Mutating a minibinder against a Lactococcus XRE family regulator

The starting design is an 87-residue helical minibinder that rests its second and third helices against the target, a putative XRE family transcriptional regulator from Lactococcus. All structures here are computed, and changes in binding reflect a model's assessment of each interface rather than measurements.

Target sequence: MTNETLPLKKHRLLHDLTQKQVAEKIGVSKEAVSNWERGLTFPTPPNIDKLCELYDTNYTLINFYPNIPFNGISKHLTT

Starting binder sequence: SEEEFKKVERTAKLIIKQAKNLAKELEYGIDDDKVKEGMRMANILIKNIEEAIKEGDKESLEFYIEFLKRLVKELEEAKKIAEKQQQ

The two are predicted to dock like this:
């Protein structure tokens, strides 16, 4: 049974934060946050740790592939 | 240790080779936006793995390998589905 995950953008919005606010709290550029949320880059583990602390979550509850369906590529093809 | 790093590096090279071979197979046989997105994300992880090897960053390397393995598994399943649909 797989855990339900949320994209980084959803975790951020649940905390009522802007990308700029996240960037300032973690110590990265706003563009880095935007690129992670768009699936253009993948965050480093230290930055993942900071995101998890900020969002009060763990990395197993984050979907780092925002443009892929929650239930996976293979399920998408069979529906 | 350096021995542990070399072991992780060898694992990384194997999964990268597997991912690249799979990408060639999928490029030829599947025209699906989600499969293409999966392949794009695999390439991003491969680049992160290659940088972690260059920097000797074992912890990051292990982390990226785990994500790439999961993604490769999804793409391999997609290939099986596409092959059945052609037959």
């Amino acid at each position: 049974m797989t855990n339900e995950t949320l994209p980084l953008k959803k975790h951020r919005l649940l905390h009522d934060l802007t990308q700029k606010q996240v960037a300032e709290k973690i110590g990265v550029s706003k563009e880095a946050v935007s690129n992670w949320e768009r699936g253009l880059t993948f965050p480093t583990p230290p930055n993942i740790d900071k995101l998890c602390e900020l969002y009060d979550t763990n990395y197993t509850l984050i979907n780092f592939y925002p443009n892929i369906p929650f239930n996976g590529i293979s399920k998408h093809l069979t529906t | 240790s350096e021995e542990e790093f070399k072991k992780v590096e060898r694992t990384a090279k194997l999964i990268i080779k597997q991912a690249k071979n799979l990408a060639k197979e999928l490029e030829y046989g599947i025209d699906d936006d989600k499969v293409k997105e999966g392949m794009r994300m695999a390439n991003i992880l491969i680049k992160n793995i290659e940088e972690a090897i260059k920097e000797g960053d074992k912890e990051s390397l292990e982390f990226y390998i785990e994500f790439l393995k999961r993604l490769v598994k999804e793409l391999e399943e997609a290939k099986k589905i596409a092959e059945k649909q052609q037959q």

The binder's second helix follows target loop residues Gly39 to Phe42 and Asn67 to Pro69. Its third helix runs from target Pro45 and Tyr59 across to Ile73 and Ser74. Every mutation below is in the binder, and each variant is compared with the parent sequence, the best design up to that point.

1. Is p.Phe63Leu with p.Glu74Pro harmful or helpful to the complex? Harmful, by prediction. Leu63 keeps target Pro45 and Ile48 but no longer reaches Tyr59. Pro74 gives up hydrogen bonds to target Ile73 and Ser74 for contact with Phe70, and may strain the third helix. Either mutation could be responsible.

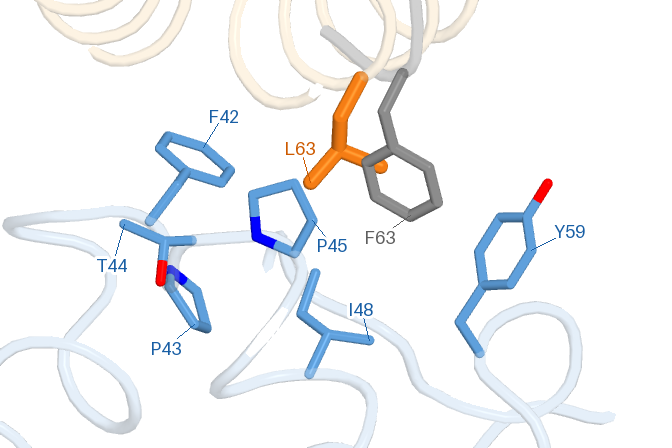
The p.Phe63Leu site near target Pro45, Ile48 and Tyr59, with the old side chain gray, the new one orange and target residues blue. Here and below, any dashes link polar atoms that lie close in one sampled model; only those that persist from model to model count as bonds in the text.

2. May I ask whether p.Glu37Tyr is bad news for binding? Yes, very bad news in the model, which cannot place the binder with confidence. Glu37 hydrogen-bonds to target Asn67 and lies against Ile68, an arrangement that a bulky ring may be unable to reproduce.

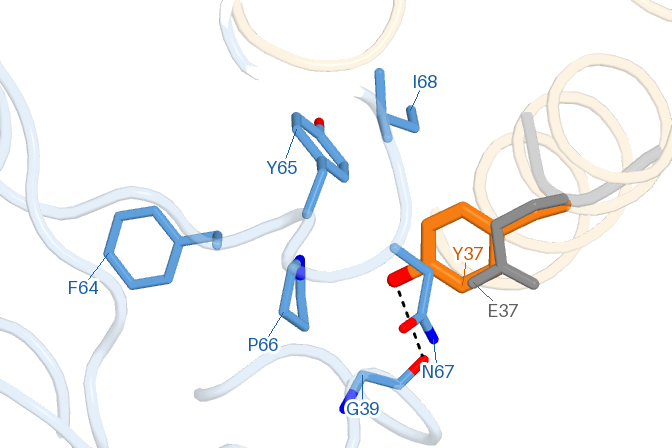
The p.Glu37Tyr site with target Asn67 and Ile68.

3. Would p.Phe67Trp with p.Leu71Glu likely compromise the binder's hold? Yes, severely, as predicted, and no reliable pose emerges. Phe67 sits among target Phe42, Tyr59 and Phe64, while Leu71 grazes target Tyr65. Tryptophan might crowd this aromatic patch, or glutamate might bring an unwelcome charge to it.

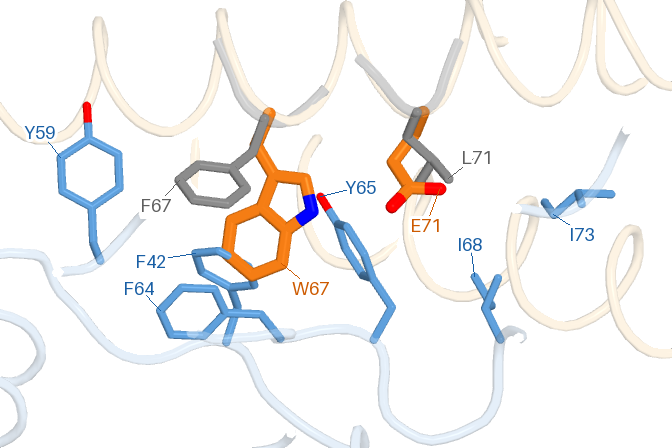
The p.Phe67Trp and p.Leu71Glu variant laid onto the parent's pose, near target Phe42, Tyr59, Phe64 and Tyr65.

4. Do p.Met41Leu and p.Tyr64Val together harm or help the complex? They are predicted to harm it greatly, leaving its arrangement uncertain. In the parent, Met41 touches target Gly39 and Tyr65, and Tyr64 covers target Phe42 and Pro45. Both replacements are shorter and branched, so either might fit poorly.

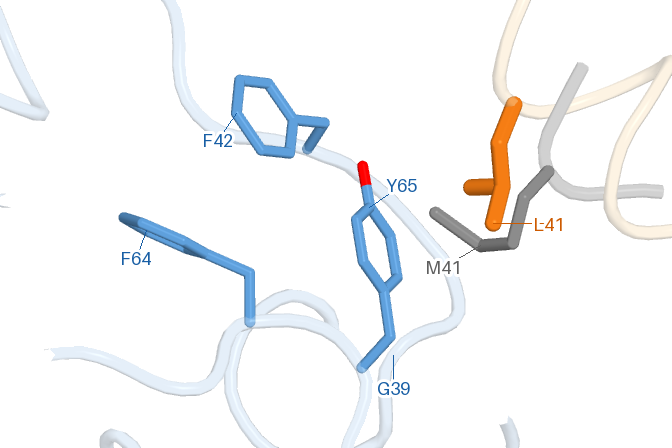
The p.Met41Leu site with target Gly39, Phe42 and Tyr65.

5. Is p.Lys34Arg with p.Arg40Asp bad news for binding? Yes, the model rates it worse. Arg34 touches target Ile68 and His76 but loses lysine's contact with Pro69 and its hydrogen bond to the Asn67 backbone. Asp40 cannot donate arginine's hydrogen bond to the target Gly39 backbone. Either loss may matter.

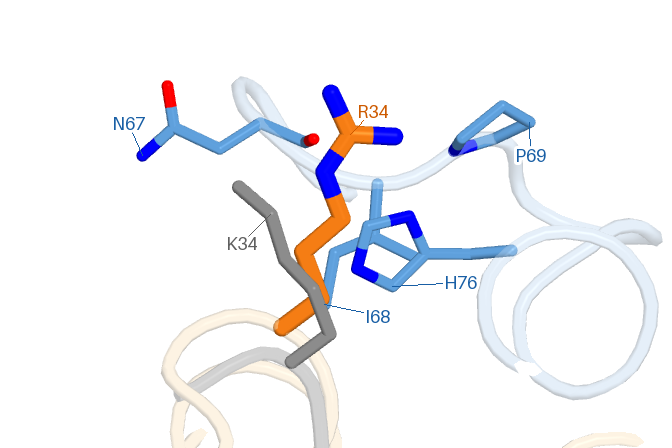
The p.Lys34Arg site with target Asn67, Ile68, Pro69 and His76.

6. Would p.Phe67Met be likely to loosen the hold? Yes, it is expected to. Met67 keeps target Phe42 and gains a backbone hydrogen bond to Tyr65, but loses Tyr59 and Phe64. A flexible chain probably fills this aromatic patch less well than a flat ring.

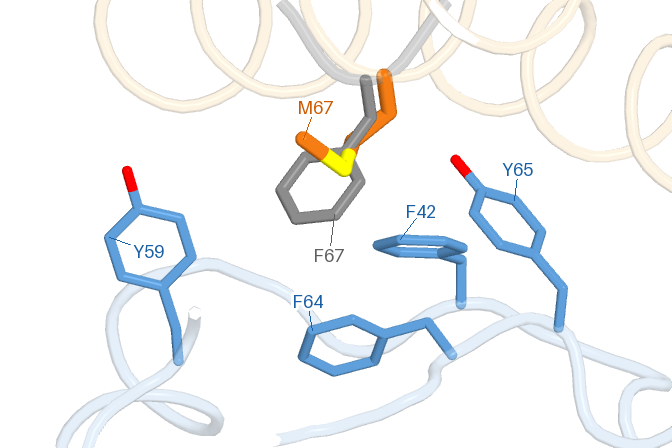
The p.Phe67Met site with target Phe42, Tyr59, Phe64 and Tyr65.

7. Is p.Tyr64Phe harmful or helpful? Very harmful in the prediction, with no trustworthy pose. Only a hydroxyl is removed, and the parent's Tyr64 lies against target Phe42 and Pro45 without a steady hydrogen bond to the target. The contacts do not explain so large an effect.

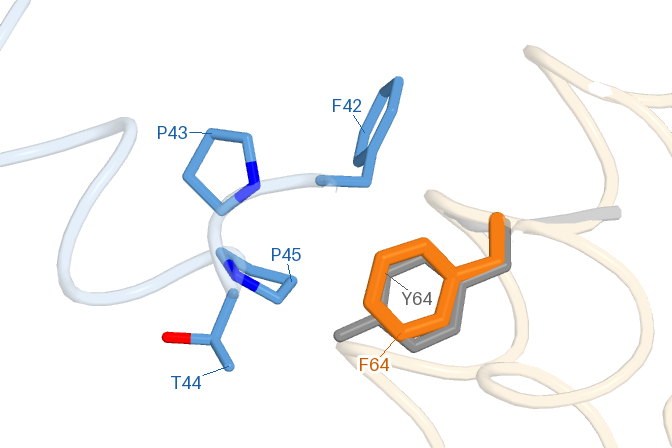
The p.Tyr64Phe site with target Phe42, Pro43 and Pro45.

8. Might p.Tyr64Phe combined with p.Glu74Ala be bad news for binding? Yes, the predicted loss is large and the binder's placement unresolved. Alanine cannot make glutamate's hydrogen bonds to target Ile73 and Ser74, but p.Tyr64Phe alone already does similar damage, so the cost of Ala74 is unknown.

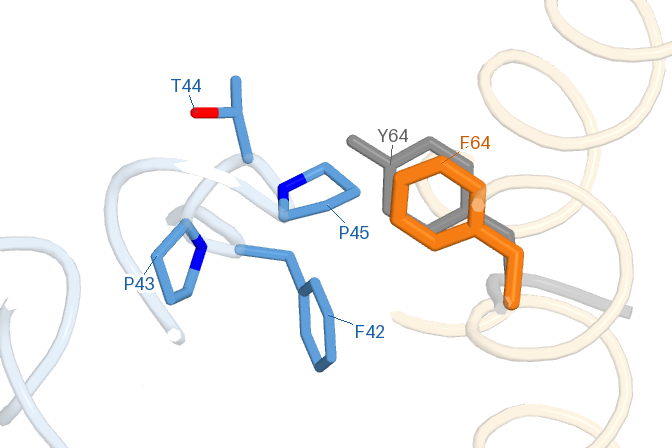
The p.Tyr64Phe site in the double variant, with target Phe42 and Pro45.

9. Would p.Glu66Met compromise the hold? Unlikely; the model expects it to tighten. Glu66 has no steady partner on the target, whereas Met66 rests on target Tyr59. An uncharged, flexible side chain probably suits that ring and extends the hydrophobic interface. This variant becomes the parent sequence.

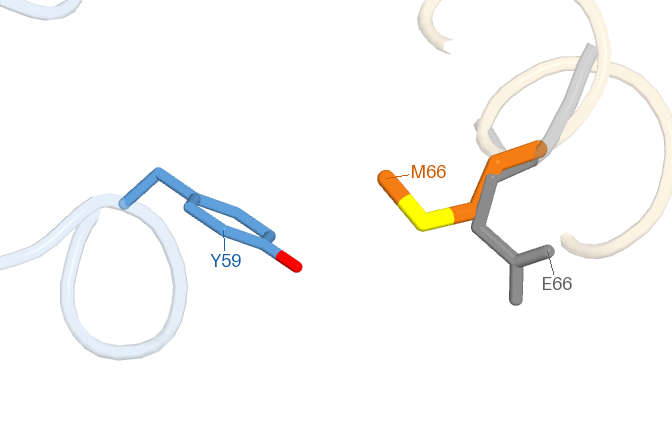
The p.Glu66Met site with target Tyr59.

10. Is p.Lys34Leu with p.Phe67Leu harmful or helpful? Helpful, as modelled. Leu34 loses the hydrogen bond to target Asn67 but adds Ile73 to its contacts with Pro69 and His76, a largely nonpolar setting that plausibly suits leucine. Leu67 keeps target Phe42 and Phe64, loses Tyr59, and gains packing and a backbone hydrogen bond with Tyr65. Neither can be credited alone, and both enter the parent sequence.

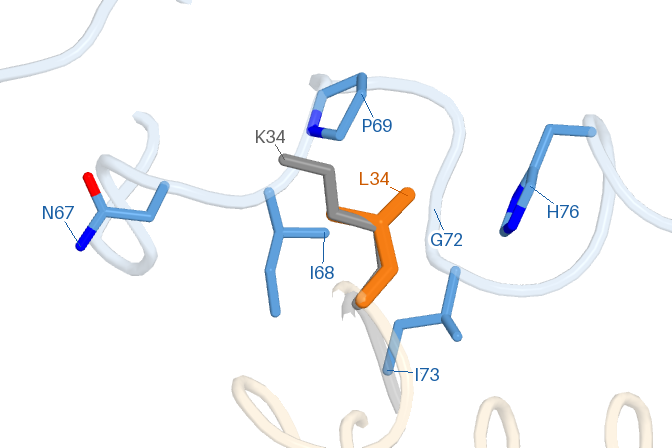
The p.Lys34Leu site with target Asn67, Pro69, Ile73 and His76.

11. May I ask if p.Asp32Gly with p.Glu74Pro is bad news for binding? Yes, predicted binding weakens. Glycine removes the binder loop's hydrogen bond and packing with target His76. Pro74 again turns to target Phe70, leaving Gly72 and the hydrogen bond to the Ile73 backbone. The two effects cannot be separated.

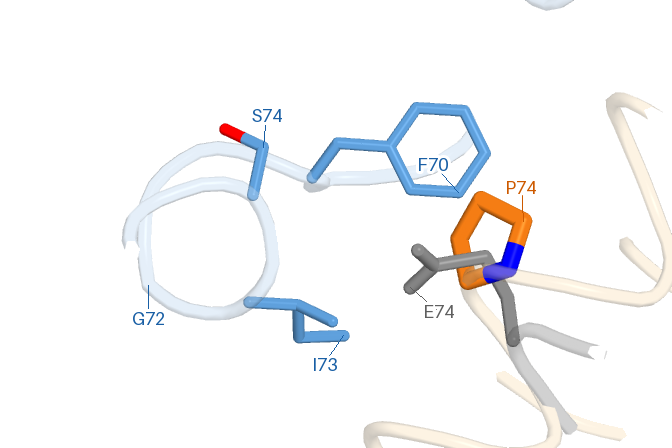
The p.Glu74Pro site with target Phe70, Gly72, Ile73 and Ser74.

12. Would p.Ile44Val likely weaken the hold? Yes, according to the model. Ile44 touches target Leu40 and Phe42, while valine, one carbon smaller, touches only Phe42. In this parent sequence it seems too short to span both.

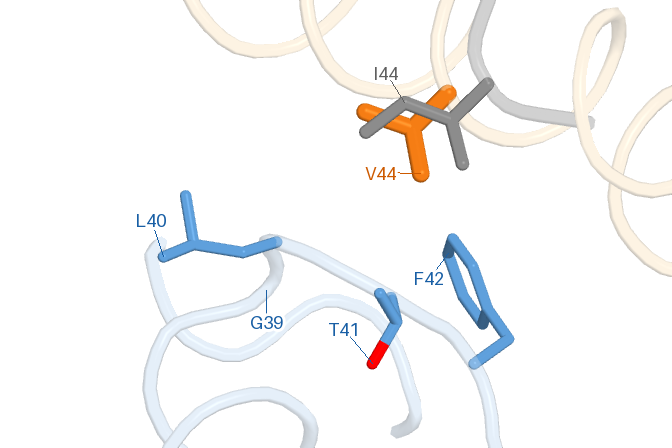
The p.Ile44Val site with target Leu40, Thr41 and Phe42.

13. Does p.Leu71Phe with p.Glu74Asp harm or help the complex? It does great harm in the prediction. Phe71 adds target Ile68 and Ile73 to the contact with Tyr65, and Asp74 keeps glutamate's partners while adding hydrogen bonds to target Ser74. Binder Leu67 loses its packing on target Tyr65, but the contacts hardly explain the drop.

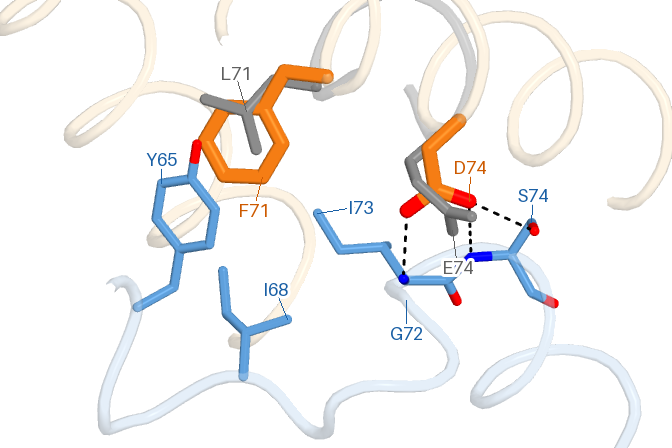
The p.Leu71Phe and p.Glu74Asp sites with target Tyr65, Ile68, Ile73 and Ser74.

14. Is p.Leu45His bad news for binding? Yes, computed binding suffers. His45 keeps target Phe42 and gains packing and a hydrogen bond with Tyr65, yet binder Met41 and Ile44 both lose Phe42. The polar ring may disturb the hydrophobic packing around that target residue.

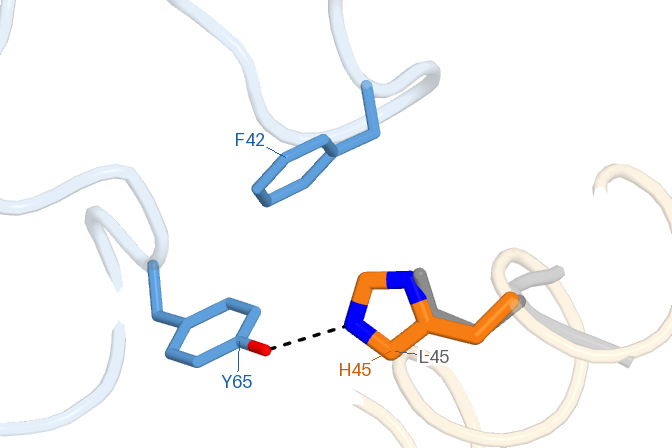
The p.Leu45His site with target Phe42 and Tyr65.

15. Would p.Ala78Leu compromise the hold? Yes, badly, by prediction. Ala78 only brushes target Ile73, Ser74 and Leu77, and leucine finds no steady partner. Binder Glu74 also loses target Gly72 and Ile73, suggesting that the added bulk pushes this stretch of the target away.

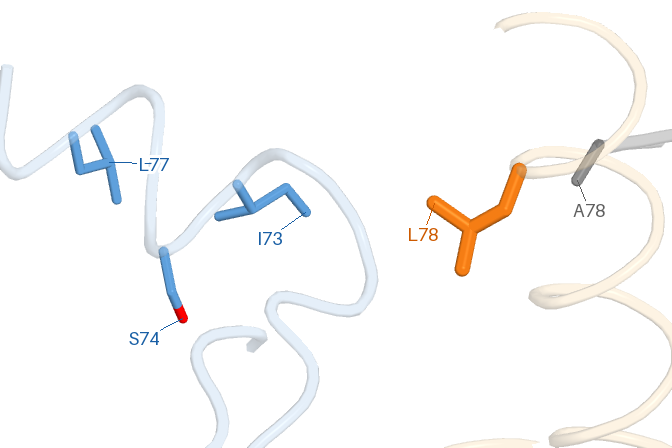
The p.Ala78Leu site with target Ile73, Ser74 and Leu77.

16. Is p.Glu37Tyr with p.Leu45Phe harmful or helpful? Strongly harmful in the model, which settles on no dependable pose. Tyr37 replaces the glutamate bonded to target Asn67, and Phe45 adds bulk beside target Phe42. Since p.Glu37Tyr alone was similarly damaging, little can be concluded about Phe45.

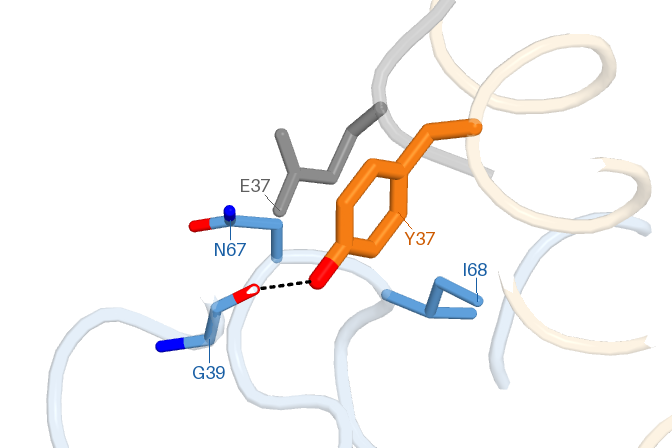
The p.Glu37Tyr site in the double variant, with target Gly39, Asn67 and Ile68.

17. Could p.Asn48Ser be bad news for binding? No, the prediction is neither good nor bad. In this parent, Asn48 only skims target Phe42, and serine does the same, so there seems little to lose. The parent sequence keeps asparagine.

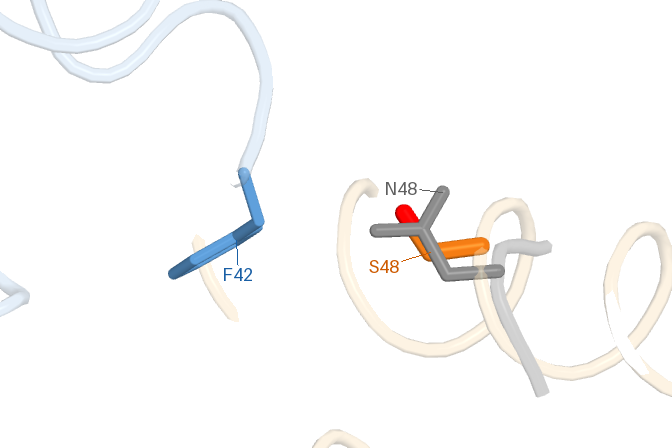
The p.Asn48Ser site with target Phe42.

18. Would p.Ile44Val with p.Leu67Phe likely compromise the hold? Unlikely; it is predicted to tighten. Phe67 gives up target Tyr65 and regains Tyr59 alongside Phe42 and Phe64. Val44 now touches target Leu40, Thr41 and Phe42, and binder Asn48 recovers a hydrogen bond to the Phe42 backbone. Valine alone was unfavorable, which points to the restored ring or to the pairing. Both mutations are kept.

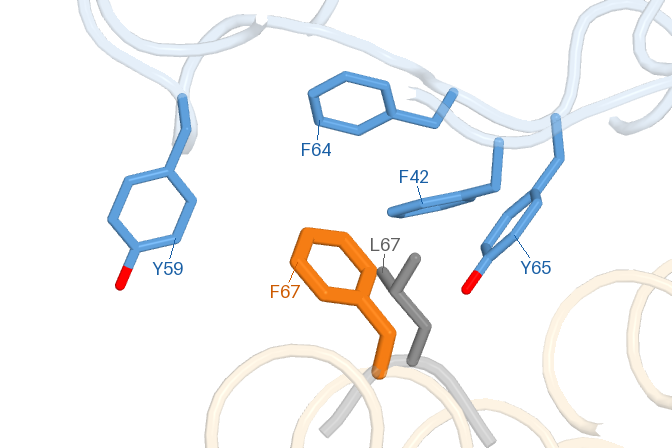
The p.Leu67Phe site with target Phe42, Tyr59, Phe64 and Tyr65.

That last variant is the best overall, with a confidently modelled interface and far better predicted binding than the start. It differs from the starting design by p.Lys34Leu, p.Ile44Val and p.Glu66Met.

Final binder sequence: SEEEFKKVERTAKLIIKQAKNLAKELEYGIDDDLVKEGMRMANVLIKNIEEAIKEGDKESLEFYIMFLKRLVKELEEAKKIAEKQQQ

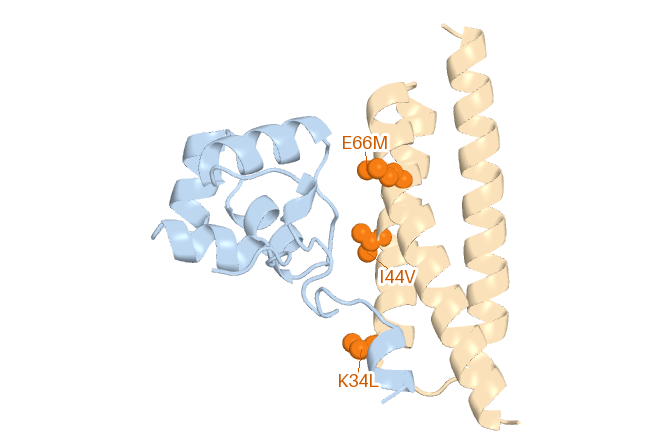
The final complex, with the target pale blue, the binder pale orange and side chains that differ from the start as orange spheres.

The predictions favor a hydrophobic center over target Phe42, Pro45, Tyr59, Phe64 and Tyr65. On the binder, that means aromatic Phe63, Tyr64 and Phe67, flanked by nonpolar Met41, Leu45 and Met66. Val44 is favored only in the company of Phe67. Leu34 appears to suit target Pro69 and His76, though it was never tried alone.

Around this center, the favored design keeps polar side chains that hydrogen-bond to the target: Asp32 to His76, Glu37 to Asn67, Arg40 to the Gly39 backbone and Glu74 to the Ile73 backbone. Of these, only Glu37 was mutated by itself. Binder position 78 seems to need a small side chain, while position 48 tolerates serine in the one setting tried.

The predictions argue against tyrosine at binder position 37, histidine at 45, phenylalanine at 64, methionine at 67 and leucine at 78. Proline at 74 and glutamate or phenylalanine at 71 are also suspect, although they appeared only in pairs. Added contacts or hydrogen bonds do not by themselves ensure better predicted binding.